The target is the UPF0235 protein BegalDRAFT_0095 from Gammaproteobacteria: MTFYRWDGADLILSVHVQPRASQTNIVGVHQDRLKIRTTATPVDGQANAELIKLLAKTFGVAKSHITLLQGDTSREKRFKIQSPRQLPPFIEKNE

The starting binder is an antibody Fv: VH: EVQLVESGGGLVQPGGSLRLSCAASGFTLSNYMIHWVRQAPGKGLEWVARILHGYNIINYADSVKGRFTISADTSKNTAYLQMNSLRAEDTAVYYCARALARTTRSTMGYWGQGTLVTVSS VL: DIQMTQSPSSLSASVGDRVTITCRASQDIRRRLAWYQQKPGKAPKLLIYSASRLQSGVPSRFSGSGSGTDFTLTISSLQPEDFATYYCQQGHSNPLTFGQGTKVEIK

Co-folded model of the target and the binder:
Amino acid sequence: MTFYRWDGADLILSVHVQPRASQTNIVGVHQDRLKIRTTATPVDGQANAELIKLLAKTFGVAKSHITLLQGDTSREKRFKIQSPRQLPPFIEKNE
Amino acid sequence: EVQLVESGGGLVQPGGSLRLSCAASGFTLSNYMIHWVRQAPGKGLEWVARILHGYNIINYADSVKGRFTISADTSKNTAYLQMNSLRAEDTAVYYCARALARTTRSTMGYWGQGTLVTVSS
Amino acid sequence: DIQMTQSPSSLSASVGDRVTITCRASQDIRRRLAWYQQKPGKAPKLLIYSASRLQSGVPSRFSGSGSGTDFTLTISSLQPEDFATYYCQQGHSNPLTFGQGTKVEIK
């Protein structure tokens, strides 16, 4: 029902990737997934690297704290963000 | 200073339509969850709808789903509640409220003064 | 939907009394509970958030406690300006829901 859940201190995100965009950025919530545009294709290892870079910046963590759990070559991806140090407004604080 | 000012309330017949406005100042509306909460005369508070415009997050109470539409115009820093197919039980003071903080989205920290909607034949 | 049940529905108390209002959730809401005060003809005002955190500008005689399903608002020494209706509200899941309110009257 929602594009994220807390697993203890870690955040699990469900993402939908829109490839071949002019820039890599978060678009918003669409169909229970966080839509992210990327300059790369979703089946390319560069796409996953671009997404991890964006998520690390967004949640204030090192890239090594972000794990791709599902969807290595798919537009539908799931990430684990280990103990995020900052939150964007579309994530409710873990309390 | 955070301020919210509702407008657009009035008298309307059952089946009619009305659009409420929530003019925001002191913050960028699209960065915070905005709620509509209503209170029927002599009754308690009822959450109606919310929007986080910048990230396309919108939710409705079941009692208004399909009849009411929440929206925002970022150029005017204003949220709206379009109310269609109005019923007598929609009679209430309608408040808009801003989330307490960017990530404390479900707590209503700042409230407008309210605008009265009366649905009566 | 999560139902919020307040107790009592109303009470009368004297200036200086300790007043306790309870709020029960129909399922676990962790600490995602807020308390609001509303005076006649006015908008609600946030008192307590995250079950026990006092909002800026709210007198320290107000306190909140609880987690899970059972929550309490306490006014340690009731003042004349505390005559109002008090609402709890869960922020755990949609739809957001309020308790039915507790009217506090000064004897």

Numbering runs sequentially along each chain, not by an antibody scheme. The site on the target combines a strand (Ile26 to His30), a C-terminal loop (Leu87 to Glu95), and nearby Phe3 and Tyr4. Initially, CDR-H2 meets the strand and covers the loop's hydrophobic Pro89 and Phe90, CDR-H3 follows the loop, and the light chain reaches its charged end.

All structures and binding outcomes here come from computation, not measurement. Each variant is built on the best design so far, the incumbent.

## Variant 1

In this model, heavy-chain N31D, L52F and S106W with light-chain S50A appear to leave the binder far worse at binding. The serines lose the hydroxyls that hydrogen-bond to target Glu92 and Glu95, and phenylalanine may crowd target Pro89 and Phe90, where Leu52 fits. The variant has no reliable placement, so these explanations are inferences from the old contacts.

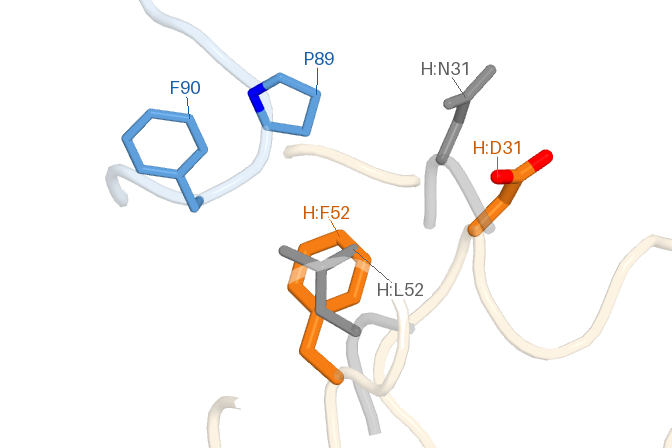
Heavy-chain L52F and N31D beside target Pro89 and Phe90, with old side chains gray, new ones orange and target residues blue. Only one of the repeated predictions is pictured each time, with dashes for its possible hydrogen bonds; a bond that most other predictions lack is treated as absent in the text.

## Variant 2

With heavy-chain N31W, Y55L, N56D and T103V, the complex is predicted to hold far less tightly. The incumbent's Tyr55 lies against target Ile26, Gly28, Pro89 and Phe90, a span leucine may not cover. Aspartate also cannot donate Asn56's hydrogen bond to the target's Val29 backbone. The new contacts are uncertain.

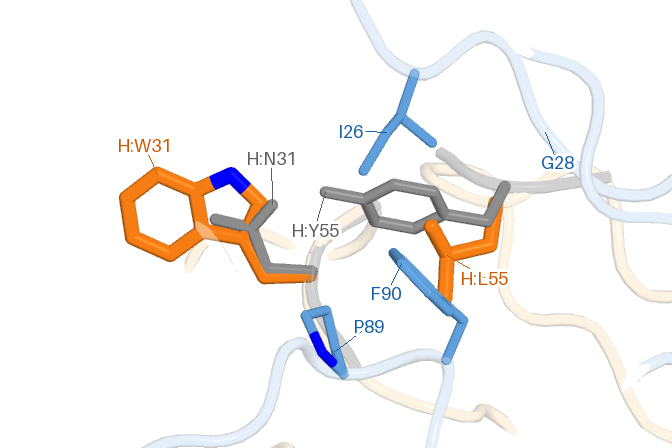
Heavy-chain Y55L and N31W, overlaid on the incumbent's pose, with target Ile26, Gly28, Pro89 and Phe90.

## Variant 3

With heavy-chain R102P, T103R and T107V plus light-chain R31K, predicted affinity drops sharply. The binder's Thr103 nestles against target Leu87 and pairs backbones with Lys93, where arginine may be too long. Without a dependable structure, none of the four changes can be singled out.

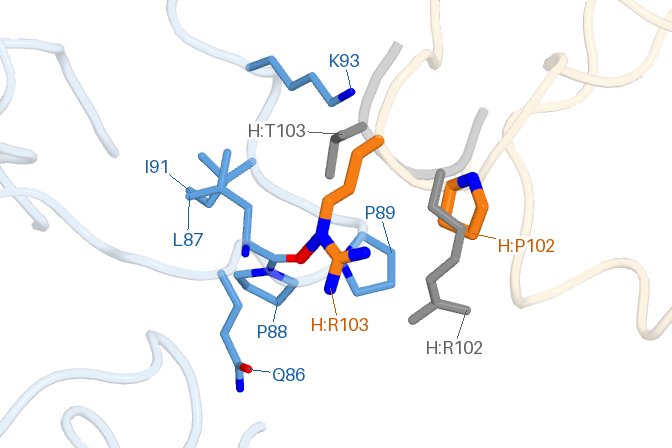
Heavy-chain T103R and R102P near target Leu87, Pro89 and Lys93.

## Variant 4

Heavy-chain L52F and T103S make a much weaker predicted binder, with no settled orientation. Both look conservative, but phenylalanine adds bulk against target Pro89 and Phe90, while serine removes a methyl group near Leu87. Exact shape may matter at either position.

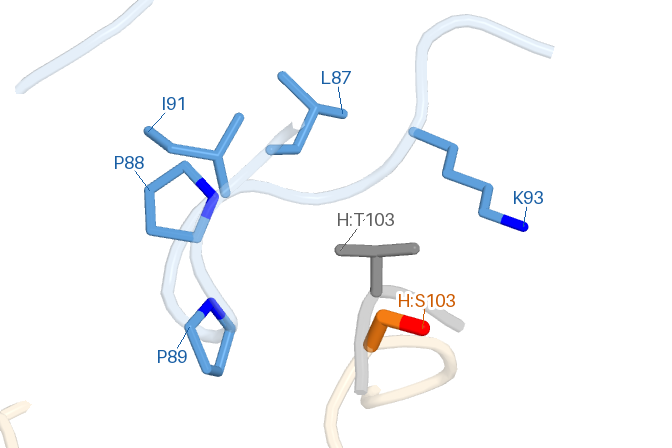
Heavy-chain T103S with target Leu87, Ile91 and Lys93.

## Variant 5

Heavy-chain Y55R, I57T, R102F and T103P yield a binder expected to grip far less firmly. Its geometry is unresolved, but the first two changes bring more polar groups to residues that cover target Phe90. Proline also restricts the backbone and lacks an amide hydrogen, possibly upsetting the pairing with target Lys93.

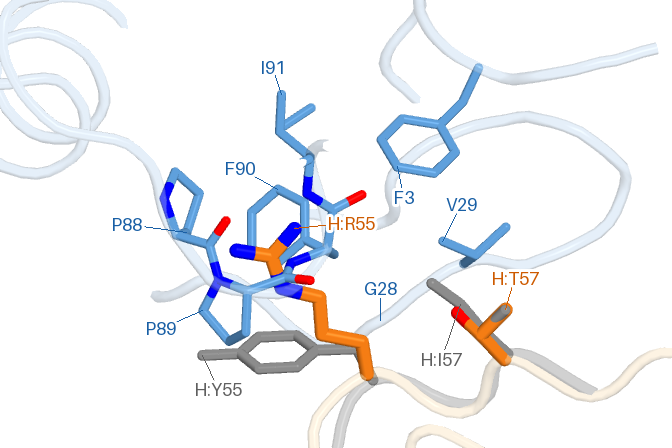
Heavy-chain Y55R and I57T, overlaid on the incumbent's pose, near target Val29, Pro89 and Phe90.

## Variant 6

Against the incumbent, the heavy-chain N31D and L52K variant loses heavily on predicted affinity. Asn31 only grazes target Pro89, whereas Leu52 rests on Pro89 and Phe90. Burying lysine's charge there is the likelier problem, though no trustworthy structure confirms it.

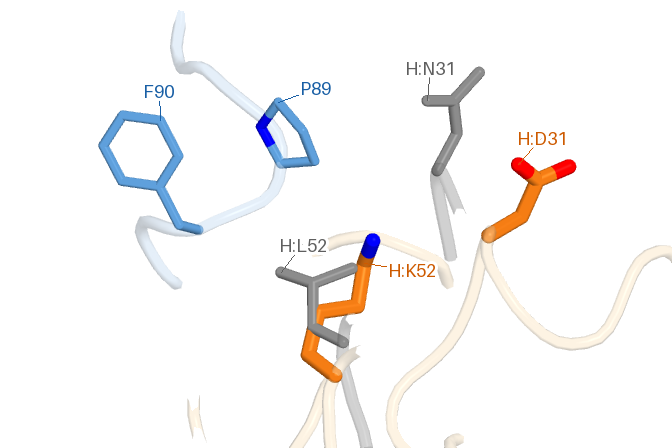
Heavy-chain L52K and N31D beside target Pro89 and Phe90.

## Variant 7

Heavy-chain G54I, I57N and R105L with light-chain R31I appear to leave modelled binding far worse. Leucine cannot reproduce Arg105's salt bridge to target Glu92 or its hydrogen bond to the Phe90 backbone. Asparagine probably also suits target Val29 and Phe90 less well than Ile57 does. Where this variant sits is unclear.

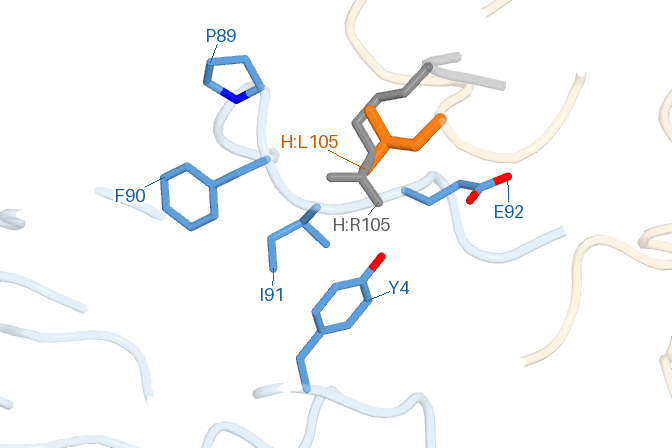
Heavy-chain R105L among target Tyr4, Phe90, Ile91 and Glu92.

## Variant 8

The complex carrying heavy-chain I57T and R102E is computed to bind far less tightly, and its arrangement is uncertain. Threonine offers target Val29 and Phe90 less hydrocarbon than isoleucine does. Glutamate replaces an arginine lying on target Pro89 and may be repelled by the loop's acidic residues.

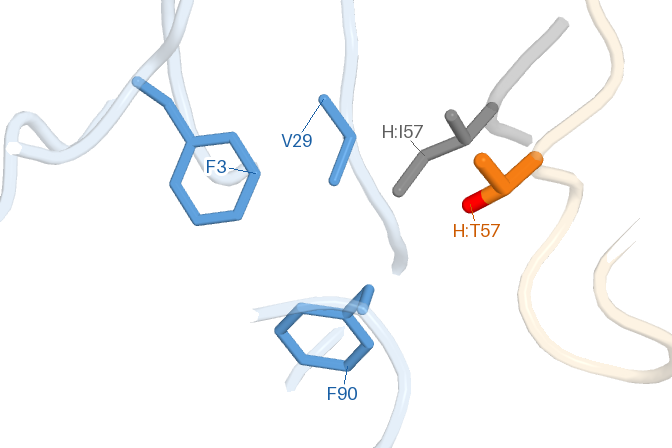
Heavy-chain I57T with target Phe3, Val29 and Phe90.

## Variant 9

With heavy-chain N56D, I57L and T103D plus light-chain R30H, expected affinity falls steeply. No convincing placement emerges. One aspartate replaces the side chain that hydrogen-bonds to the target's Val29 backbone, and the other brings charge toward hydrophobic Leu87, so either could be costly.

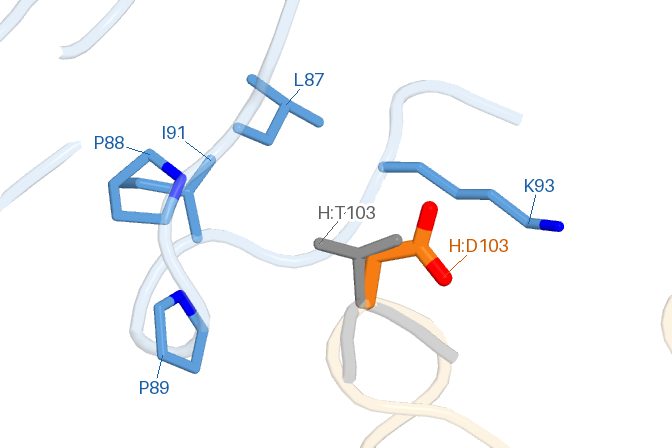
Heavy-chain T103D near target Leu87, Ile91 and Lys93.

## Variant 10

Built from the incumbent, the heavy-chain T103Y and S106G variant is by far the weaker predicted binder. Tyrosine may overfill the space by target Leu87, and glycine gives up the hydroxyl that bonds to target Glu92. The modelled complex is too uncertain to check either idea.

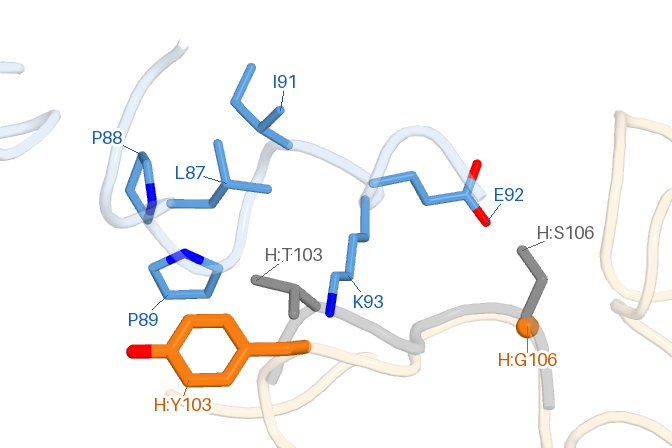
Heavy-chain T103Y and S106G along target Leu87, Glu92 and Lys93.

## Variant 11

Heavy-chain T103E and R105K with light-chain R31K and R32P yield a binder predicted to grip less firmly. Lys105 keeps the charge facing target Glu92 but may miss arginine's bond to the Phe90 backbone. Proline cannot replace the bond from light-chain Arg32 to the target's Lys93 backbone. The resulting contacts remain undetermined.

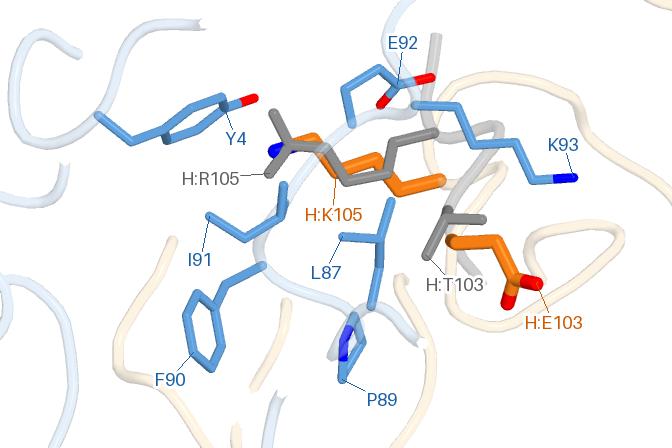
Heavy-chain R105K and T103E with target Leu87, Phe90, Glu92 and Lys93.

## Variant 12

Against the incumbent, the heavy-chain R105Y and T107V variant wins on predicted affinity by a wide margin. Tyr105 gives up the salt bridge to target Glu92, but lies across Phe90, Ile91 and Glu92 and hydrogen-bonds to Tyr4 and the Glu92 backbone. Its own backbone stays bonded to Glu92.

Val107 just brushes Glu92, where threonine has no lasting contact, and heavy-chain Ile57 gains packing against target Phe3. Tyrosine's broad ring and polar tip probably explain most of the gain, although it is not tested alone. Both changes carry forward.

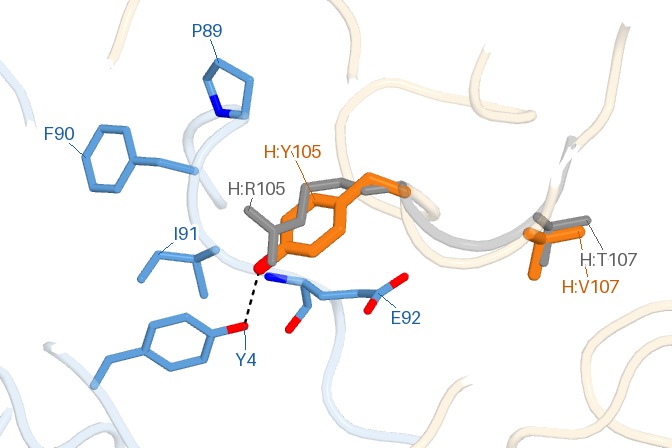
Heavy-chain R105Y and T107V with target Tyr4, Phe90, Ile91 and Glu92.

## Variant 13

In this model, heavy-chain R102P and S106G appear to leave binding far worse than the new incumbent's. Pro102 still rests on target Pro89, and heavy-chain Ile57 adds contact with target Met1. Gly106 keeps the backbone bond to target Glu92 but loses the side-chain one. That loss, perhaps with extra loop flexibility, is the likelier cause.

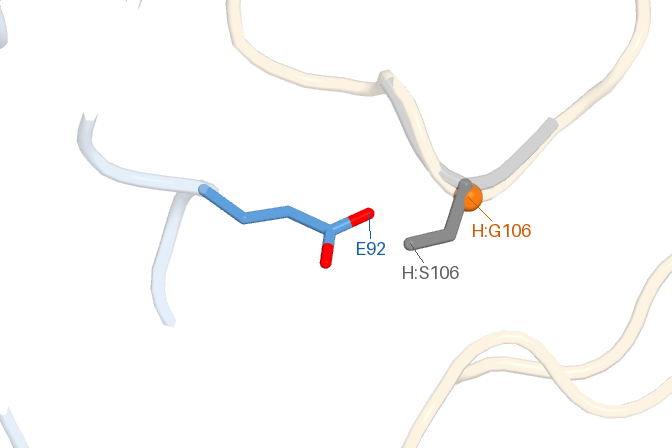
Heavy-chain S106G beside target Glu92.

## Variant 14

With heavy-chain T103V, Y105H and S106R plus light-chain R32E, the complex is expected to be much looser. Histidine may not reach target Tyr4, arginine replaces the small serine bonded to Glu92, and glutamate puts negative charge by the Lys93 backbone. No credible structure separates these possibilities.

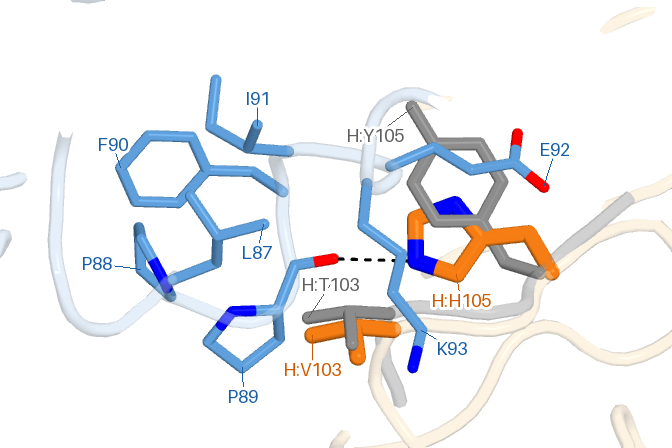
Heavy-chain Y105H and T103V along target Leu87 to Lys93.

## Variant 15

With heavy-chain Y55F and N56I, computed affinity decreases. Phe55 retains the backbone pairing with target Val29 and most of tyrosine's packing, losing Gly28. Ile56 only skims target Val27 and Val29, without asparagine's hydrogen bond. That missing bond plausibly matters, though the lost tyrosine hydroxyl may contribute.

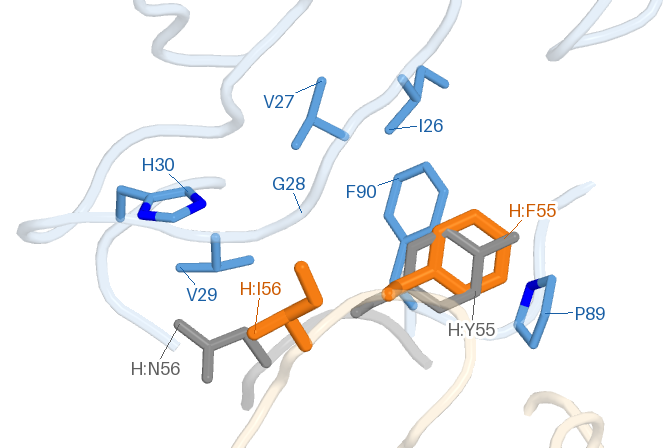
Heavy-chain Y55F and N56I with target Ile26 to His30, Pro89 and Phe90.

## Variant 16

Heavy-chain I57F and R102P with light-chain R30T and R32F make a stronger predicted binder than the incumbent. Phe57 covers target Phe3, Val29 and Phe90 as isoleucine does, perhaps more fully, while Pro102 hardly meets Pro89.

On the light chain, Thr30 drops arginine's contacts with target Asn94 and Glu95, and Phe32 trades a bond to the Lys93 backbone for packing against Glu92. Light-chain Ser50 shifts from hydrogen bonding to packing against target Glu95, which gains a salt bridge from light-chain Arg53. The credit cannot be divided, and all four changes carry forward. R102P is tolerated here, which strengthens the suspicion of S106G in variant 13.

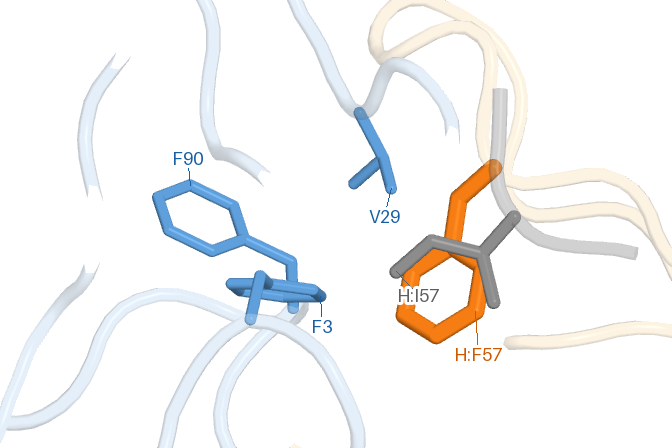
Heavy-chain I57F with target Phe3, Val29 and Phe90.

## What the predictions favor

The best design overall is variant 16, predicted to bind far better than the start: VH: EVQLVESGGGLVQPGGSLRLSCAASGFTLSNYMIHWVRQAPGKGLEWVARILHGYNFINYADSVKGRFTISADTSKNTAYLQMNSLRAEDTAVYYCARALAPTTYSVMGYWGQGTLVTVSS VL: DIQMTQSPSSLSASVGDRVTITCRASQDITRFLAWYQQKPGKAPKLLIYSASRLQSGVPSRFSGSGSGTDFTLTISSLQPEDFATYYCQQGHSNPLTFGQGTKVEIK

It carries heavy-chain I57F, R102P, R105Y and T107V, and light-chain R30T and R32F.

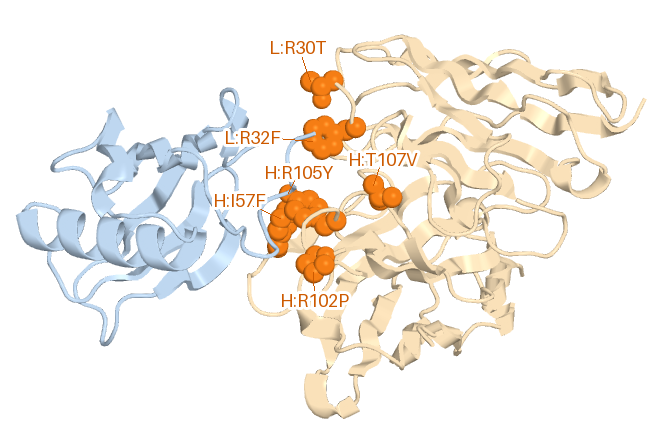
The whole final complex, with the target pale blue, the binder pale orange and side chains that differ from the start as orange spheres.

The predictions favor hydrophobic cover around target Pro89 and Phe90, supplied by heavy-chain Leu52 and aromatic rings at 55, 57 and 105. Tyrosine seems especially suited to 105 because it also hydrogen-bonds to target Tyr4.

Around that core, they favor compact polar heavy-chain residues: Asn56 for the target's Val29 backbone, Thr103 beside Leu87 and the Lys93 backbone, and Ser106 for Glu92. The light chain covers the acidic edge, with Phe32 against target Glu92 and Ser50 and Arg53 at Glu95. The starting arginines at heavy-chain 102 and 105 and light-chain 30 and 32 appear replaceable in suitable combinations.

On the heavy chain, the predictions argue against bulk or charge at 52, polar residues at 57, and replacing Asn56, Thr103 or Ser106. Every variant doing so fares worse, though always alongside other changes, so each warning remains an inference.